# Designing a minibinder for UPF0158 protein PA5073

The target is UPF0158 protein PA5073, from Gammaproteobacteria.

Target sequence: MRPMTIDIDELAFALDTPGIDHYLDLYSGKVLLISAEAPDPELDALLENEPERLLLIDPLSTTQSLGLMQDFLREVEEPHAYATLANALQSRKPFKAFKHSLMEYPELLQDWYRYQNERLREWALDWLEDNDIQPAARQSPTSLLPPPGKPFA

Starting binder sequence: QKKDKKEEEKEFRKFLRAIRALVVIDRLLEKGGSSDSPEFKEDVKDFRKNKREVKALIRDYKYYILDEEQ

This is the structural model for those sequences.
Amino acid sequence: MRPMTIDIDELAFALDTPGIDHYLDLYSGKVLLISAEAPDPELDALLENEPERLLLIDPLSTTQSLGLMQDFLREVEEPHAYATLANALQSRKPFKAFKHSLMEYPELLQDWYRYQNERLREWALDWLEDNDIQPAARQSPTSLLPPPGKPFA
Amino acid sequence: QKKDKKEEEKEFRKFLRAIRALVVIDRLLEKGGSSDSPEFKEDVKDFRKNKREVKALIRDYKYYILDEEQ
């Protein structure tokens, strides 16, 4: 199988978005979204006529999504924030409670988004491996950014 | 109970509207990628900013979906 260019961030977004169907197009490497809110007859026909070309991207389960929040909680060092978030995760609606609790801690909220994005990119790479899909090589950091500690000219 | 269900339906509609916006933006970006004019490139920059904002909204609204599913 020839390597294909895949937008890892779009795949990560699809893995993190429940309730909507996303597909990886094995010919183009594009992440496609099917929504009744914006019908796409060509995509519908593709699903019907070439189902083996489109690979369903199953999003994280509720358990996996909650586990990610619990993993983040283990990194929280401030005791009041920790207690608030821990209580939120034990509530009847833990996802909403977690988000609302984080809004009281703006820097921690940004830490959560960064943590989540990094973990989801790792899950996206794992998903590709689990499905025997080899992404094309990414650009080298040395071609885009100087190595740490080296001065520019 | 009934109040909770009405609130969940409202958030789900917001989620669906954000998804629709994302699809529309992607279509506009596809058209925009074919032009080199400075005005068109500025429009493409705006669409990319809007895409990031819509994705952030979707991320926030999904928490209500996940609570409903557990």
């Amino acid at each position: 199988m020839r390597p294909m260019t895949i937008d890892i961030d779009e795949l990560a977004f699809a893995l993190d978005t429940p309730g909507i169907d996303h597909y990886l197009d094995l010919y183009s490497g594009k992440v496609l979204l099917i929504s009744a809110e914006a019908p796409d007859p060509e995509l519908d026909a593709l699903l019907e006529n070439e189902p083996e070309r489109l690979l369903l991207i199953d999003p994280l389960s509720t358990t996996q999504s909650l586990g990610l929040m619990q993993d983040f909680l283990r990194e929280v060092e401030e005791p009041h924030a920790y207690a608030t978030l821990a209580n939120a995760l034990q509530s009847r609606k833990p996802f909403k409670a977690f988000k609302h609790s984080l809004m009281e801690y703006p820097e921690l909220l940004q830490d959560w988004y960064r943590y989540q994005n990094e973990r989801l990119r790792e899950w996206a790479l794992d998903w590709l491996e689990d499905n025997d899909i080899q992404p094309a090589a990414r650009q080298s950091p040395t071609s885009l950014l100087p190595p740490p500690g080296k001065p520019f000219a | 109970q009934k109040k909770d269900k009405k609130e969940e339906e409202k958030e789900f509609r917001k989620f669906l509207r954000a998804i629709r916006a994302l699809v529309v933006i992607d279509r506009l970006l596809e058209k925009g990628g074919s032009s080199d004019s400075p005005e068109f490139k500025e429009d493409v920059k705006d669409f990319r900013k809007n895409k990031r904002e819509v994705k952030a909204l979707i991320r926030d609204y999904k928490y209500y979906i996940l609570d409903e599913e557990q």

Every structure and binding outcome described here is a computational prediction, and none comes from an experiment.

## L22I, K55L and Y64H

What happens with L22I in the binder's first helix, plus K55L and Y64H in its second?

Result: This candidate is predicted to bind far more weakly than the starting design. Originally, L22 and K55 rest against target F13, K55 forms a salt bridge with target E10, and Y64 lies against target K96. Leucine cannot keep that bridge, which may contribute, but the candidate has no reliable placement to inspect.

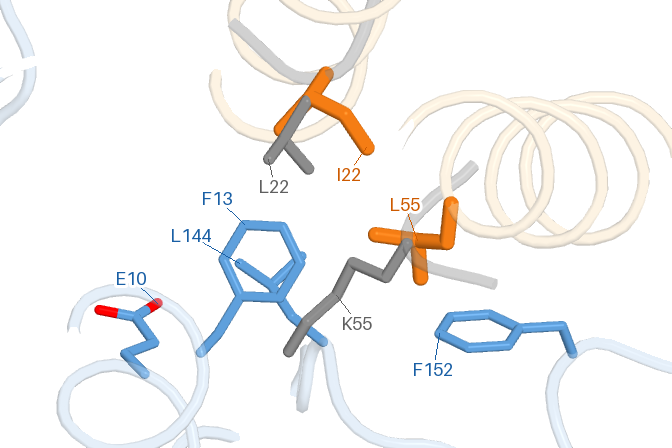
K55L and L22I near target E10 and F13, with old side chains gray, new ones orange and target residues blue. The close-ups each come from a single predicted structure, whose polar contacts are dashed; a bond that most other predictions lack is treated as absent in the text.

## L16N and I58S

How does the binder respond to L16N and I58S, one in each helix?

Result: It is expected to be a much weaker binder, so the starting design stays. L16 touches target E37 and I58 touches target F13. Both become smaller and polar, and the model cannot dock the candidate with confidence. Lost hydrophobic packing is a plausible cause.

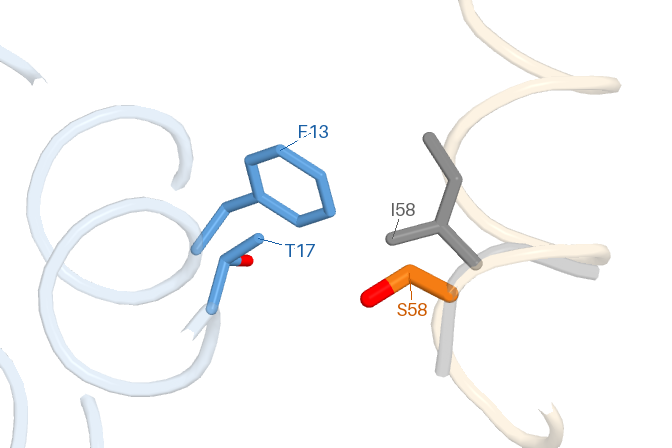
I58S beside target F13 and T17.

## D60G and Y64E

What do D60G and Y64E do in the second helix?

Result: The pair is predicted to bind more tightly and becomes the best design so far. E64 keeps tyrosine's contact with target K96 and adds a salt bridge to it. G60 gives up aspartate's hydrogen bond to target Y113 and only grazes target K99.

Next door, binder R59 leaves target Y113 to lie against target F13 and pair with target D16, while binder R27 pairs with target D40. Better charge matching may explain the gain, though neither substitution is tested alone.

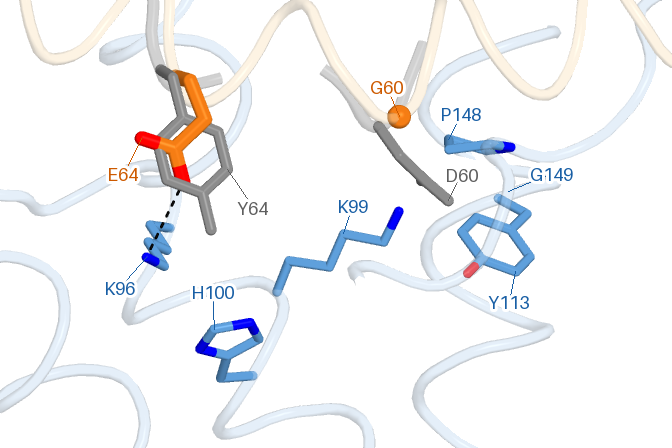
D60G and Y64E with target K96, K99 and Y113.

## R52S, I58Q and K62E

Does binding change when the second helix takes R52S, I58Q and K62E?

Result: Much weaker binding is predicted, and the candidate is dropped. No dependable complex emerges. R52 only brushes target P146, but I58 contacts target F13, and K62 lies against target P18 and forms a salt bridge with target D16. Glutamate at 62 would probably repel that aspartate, and position 58 again turns polar.

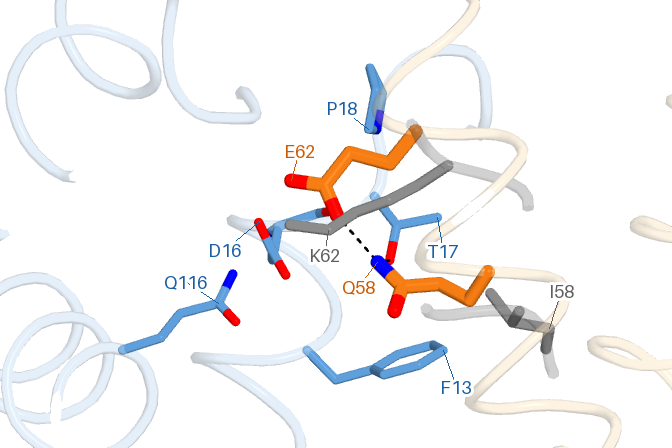
K62E and I58Q near target F13, D16 and P18.

## E8L and F15W

What follows from E8L and F15W in the first helix?

Result: The candidate is expected to be a far weaker binder and is set aside. Position 8 has no lasting contact before or after. F15 sits against target I20, but W15 finds no stable partner, and the binder shifts, losing its contacts from I19 to target I20 and from L16 and R20 to target E37. Tryptophan may be too bulky here.

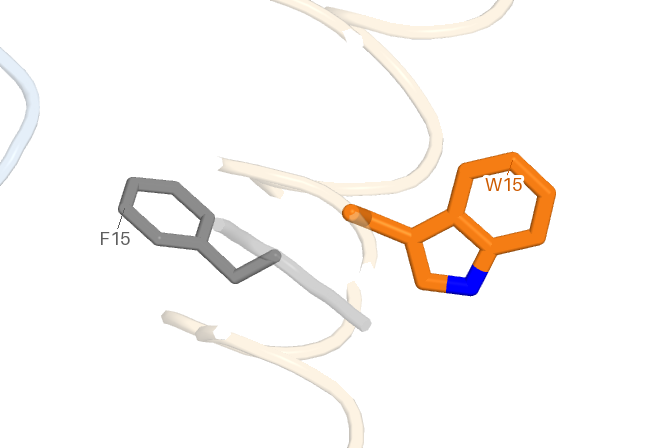
F15W with the old binder overlaid on the new pose, where no target residue is near enough to draw.

## L22A and R59A

What is the effect of L22A and R59A, an alanine in each helix?

Result: Predicted binding is far weaker, leaving the best design so far unchanged. L22 covers target F13 and L33. R59 lies along target F13, L145 and P148, pairs with target D16, and hydrogen-bonds to target N117 and the backbone of target P146. Alanine has neither the reach nor the charge for this, which may be why no convincing complex forms.

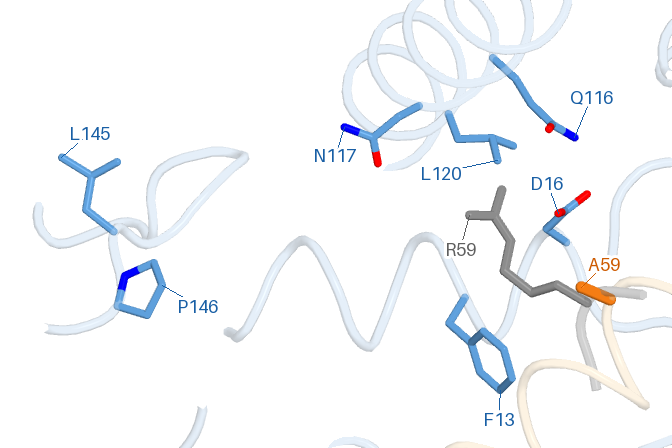
R59A among target F13, D16, N117, L145 and P146.

## R59A and I65V

And if R59A comes with I65V, also in the second helix?

Result: This version is predicted to bind more weakly and is not kept. V65 still touches target P18, as isoleucine does, but A59 holds none of arginine's contacts, and binder K62 slips off target P18. Losing arginine is the likelier cause. The milder drop hints that L22A adds its own cost in the previous candidate.

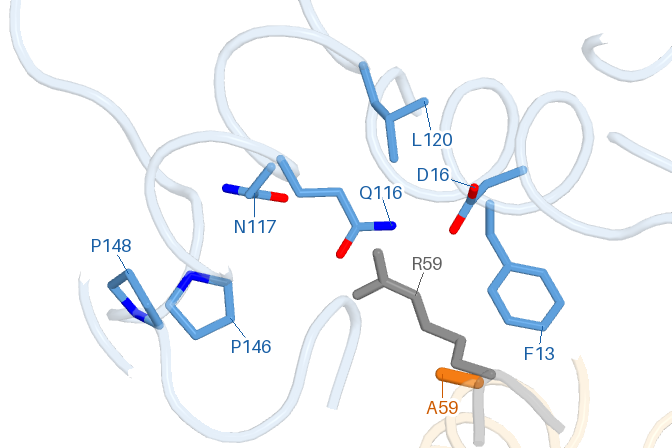
R59A near target F13, D16 and N117.

## I19F, R27V and Y63T

How do I19F and R27V in the first helix fare with Y63T in the second?

Result: A weaker binder is expected, so none carries forward. F19 trades target I20 for target F13 and L33. V27 loses arginine's salt bridge to target D40 and its hydrogen bonds to the backbone of target A38 and P39. Y63 nestles among target M69, F95, K99 and P148, whereas the shorter threonine hardly reaches F95 and K99. These losses seem to outweigh a new salt bridge from binder R17 to target E37.

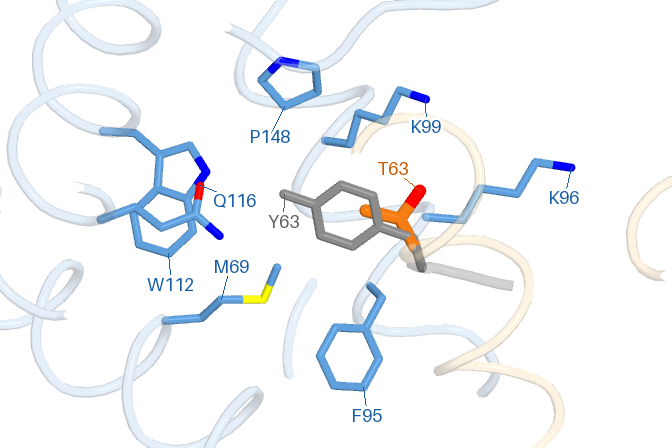
Y63T facing target M69, F95, K99 and W112.

## D26N, G32R and Q70N

What about D26N and G32R in the first helix, with Q70N at the binder's tip?

Result: Tighter binding is predicted, making this the best design so far. Positions 26 and 32 have no persistent target contact in either form. Q70 rests on target P94, while N70 only skims target T62 and P94. The contacts do not explain the gain.

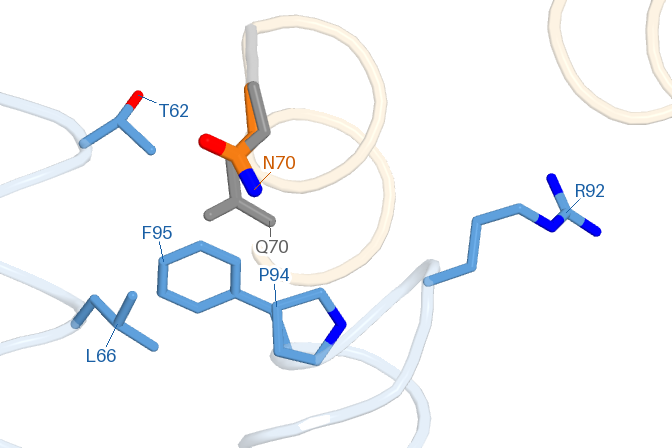
Q70N near target T62 and P94.

## F15Y, I19M and R27Y

Where do F15Y, I19M and R27Y, all in the first helix, lead?

Result: The candidate is predicted to bind much more weakly and is discarded. Y15 adds a hydrogen bond to the backbone of target P18, and M19 spreads from target I20 onto target F13, T17 and L33. However, Y27 loses arginine's salt bridge to target D40, binder L22 leaves target L33, and binder V23 leaves target A38. New contacts on one part of the helix may come at the expense of another.

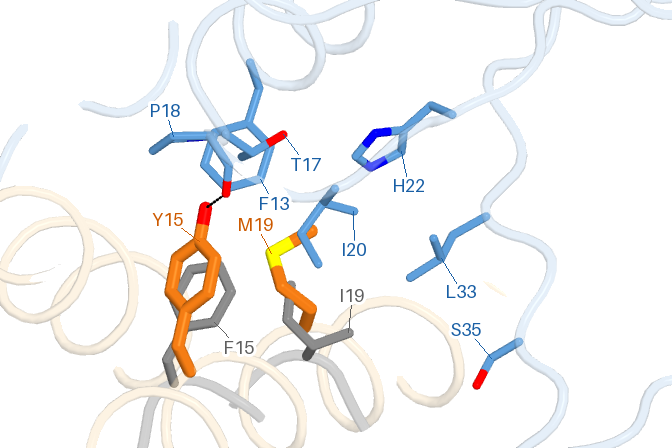
I19M and F15Y with target F13, T17, P18, I20 and L33.

## D4E and F15Y

What if F15Y is instead paired with D4E, near the start of the same helix?

Result: This is expected to be a stronger binder, and it takes over as the best design so far. D4 scarcely reaches target R92, but the longer glutamate forms salt bridges with target R92 and K93. Y15 stays against target I20, and its hydroxyl again allows a hydrogen bond to the backbone of target P18. Either could help, and the previous drop now looks more attributable to I19M or R27Y.

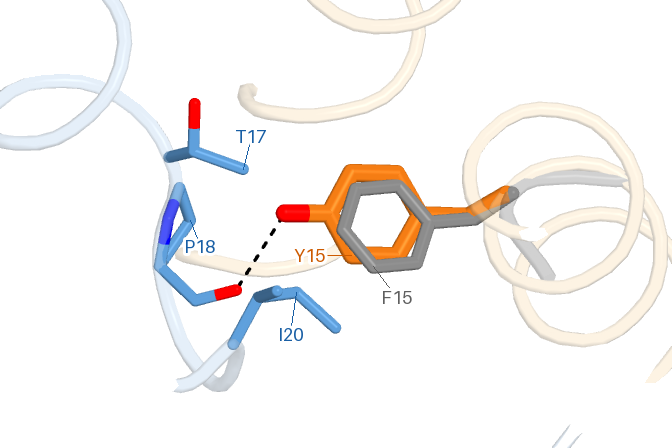
F15Y beside target T17, P18 and I20.

## L16K and Y63M

How does binding respond to L16K in the first helix and Y63M in the second?

Result: The prediction is for a weaker binder, which is not retained. K16 leans on target E37, which leucine only grazes, but forms no salt bridge. M63 keeps tyrosine's packing on target M69 and F95 while losing target K99 and the hydrogen bond to target W112. Hydrophobic bulk alone may not replace a ring with a hydroxyl.

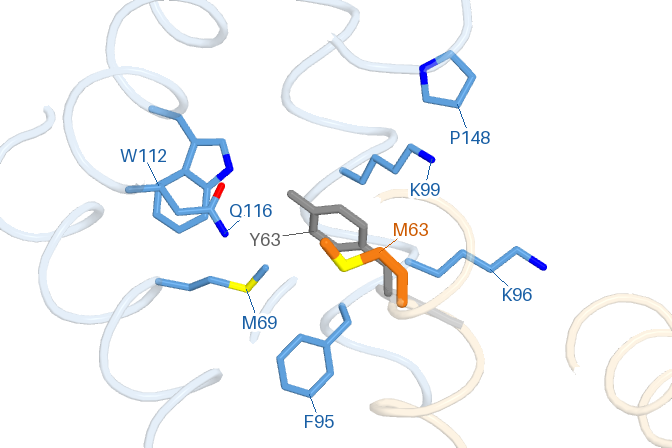
Y63M among target M69, F95, K99 and W112.

## R17K and L57T

What comes of R17K and L57T, one in each helix?

Result: Predicted binding is about the same, and the best design so far stands. Neither arginine nor lysine at 17 holds a target contact, and position 57 only brushes target G149 before and after. Both appear peripheral.

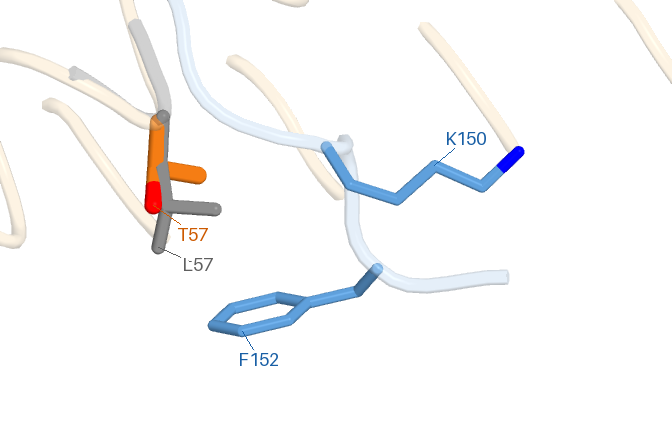
L57T near target K150 and F152.

## E8D and L57T

And when L57T accompanies E8D in the first helix?

Result: The candidate is expected to bind about as tightly and is not adopted. Aspartate preserves glutamate's salt bridge with target K93, suggesting that either acid serves. T57 again stays at the fringe, by target G149.

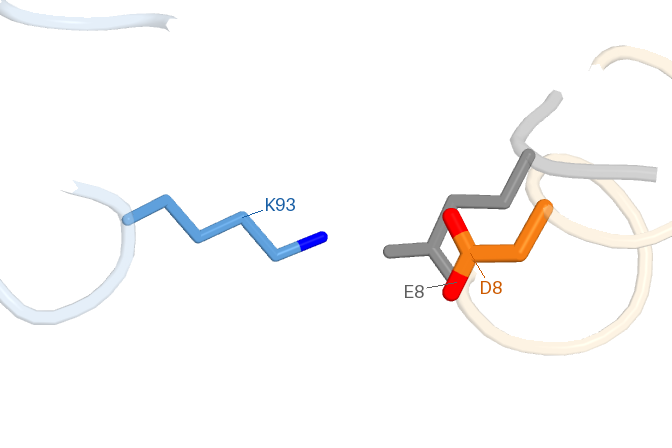
E8D beside target K93.

## Y63M and I65V

What do Y63M and I65V do together in the second helix?

Result: They are predicted to make the design bind more weakly, so neither is kept. M63 again lacks the contacts with target K99 and W112, and the shorter V65 lets go of target P18. Binder K62 also loses a hydrogen bond to target Q116. With both Y63M candidates falling behind, tyrosine looks preferable.

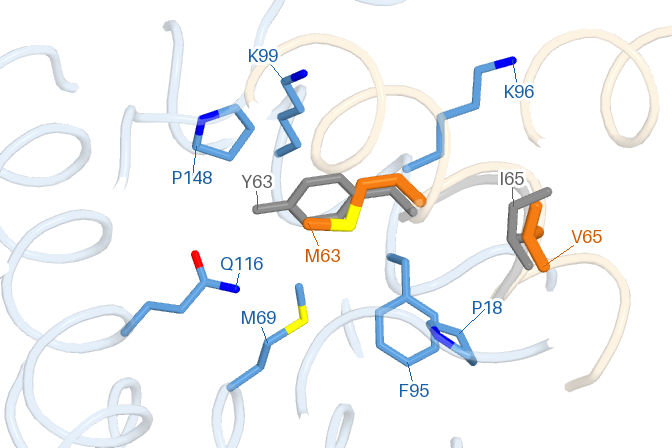
Y63M and I65V with target P18, M69, F95 and K99.

## E8L and R59E

How does the binder fare with E8L in the first helix and R59E in the second?

Result: It is expected to be a far weaker binder and is passed over. L8 cannot pair with target K93, and binder E4 loses its salt bridges too. E59 pairs with target K99 but abandons arginine's network around target F13, D16 and N117. The new bridge seems poor compensation.

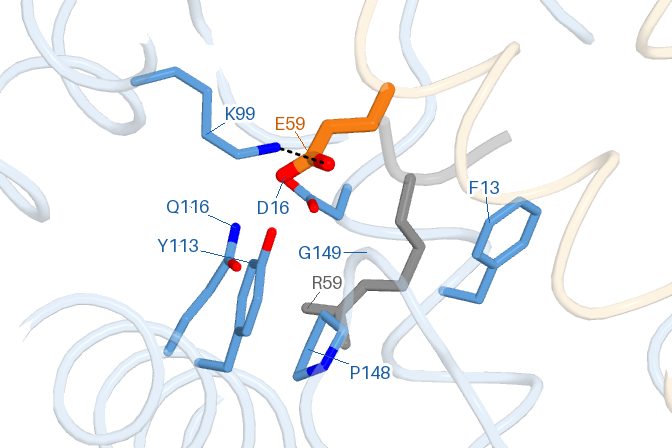
R59E near target F13, D16 and K99.

## Y15M, R59I and Y63E

What happens with Y15M in the first helix, plus R59I and Y63E in the second?

Result: Binding is predicted to be much weaker, and the best design so far remains. M15 still touches target I20 but loses the backbone hydrogen bond. I59 keeps packing on target F13 and P148 without arginine's polar bonds. E63 pairs with target K99 but loses target M69 and W112. The salt bridges from binder E4 and E8 also vanish. Partial packing apparently cannot stand in for these polar links.

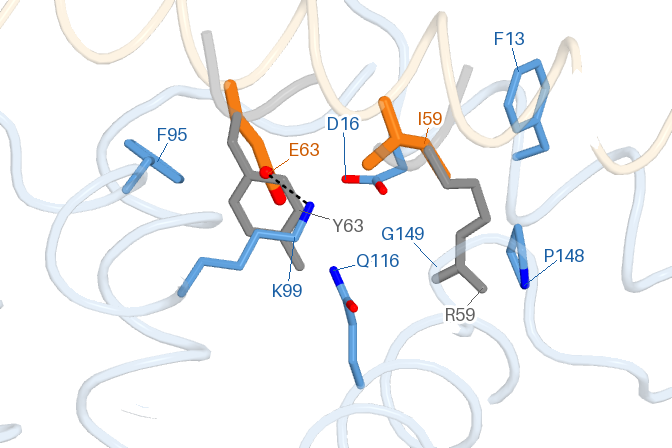
R59I and Y63E with target F13, D16, F95 and K99.

## The best design overall

The D4E and F15Y candidate, which also inherits D26N, G32R, D60G, Y64E and Q70N, is predicted to bind far more tightly than the starting design, with a confidently modelled interface.

Final binder sequence: QKKEKKEEEKEFRKYLRAIRALVVINRLLEKRGSSDSPEFKEDVKDFRKNKREVKALIRGYKYEILDEEN

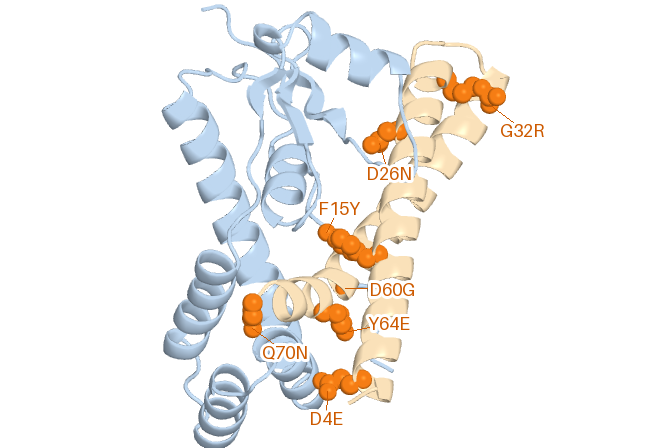
The final complex, with the target pale blue, the binder pale orange and side chains that differ from the start as orange spheres.

## What this target wants from a binder

Substitutions were tried in groups, so preferences at single positions are inferences.

The predictions favor side chains that both pack and make polar bonds: arginine at binder position 59 for target F13, D16 and N117, tyrosine at 63 for target M69, F95 and W112, and tyrosine at 15 for target P18 and I20. They also favor hydrophobic binder residues at 19, 22, 23 and 58 over target F13, I20 and L33, and at 65 and 66 against target P18.

Around these, the predictions favor complementary charges. Binder E4 and an acid at 8 meet target R92 and K93, and binder E64 lies against target K96. Binder K51 and K55 pair with target E10, binder K62 pairs with target D16, and binder R27 reaches the backbone of target A38 and P39. Binder positions 17 and 57 look tolerant.

The changes to avoid, judging by predicted binding, are replacing binder R27, R59 or Y63, making position 58 polar, reversing the charge at 62, shrinking 22 to alanine, and putting tryptophan at 15 or leucine at 8.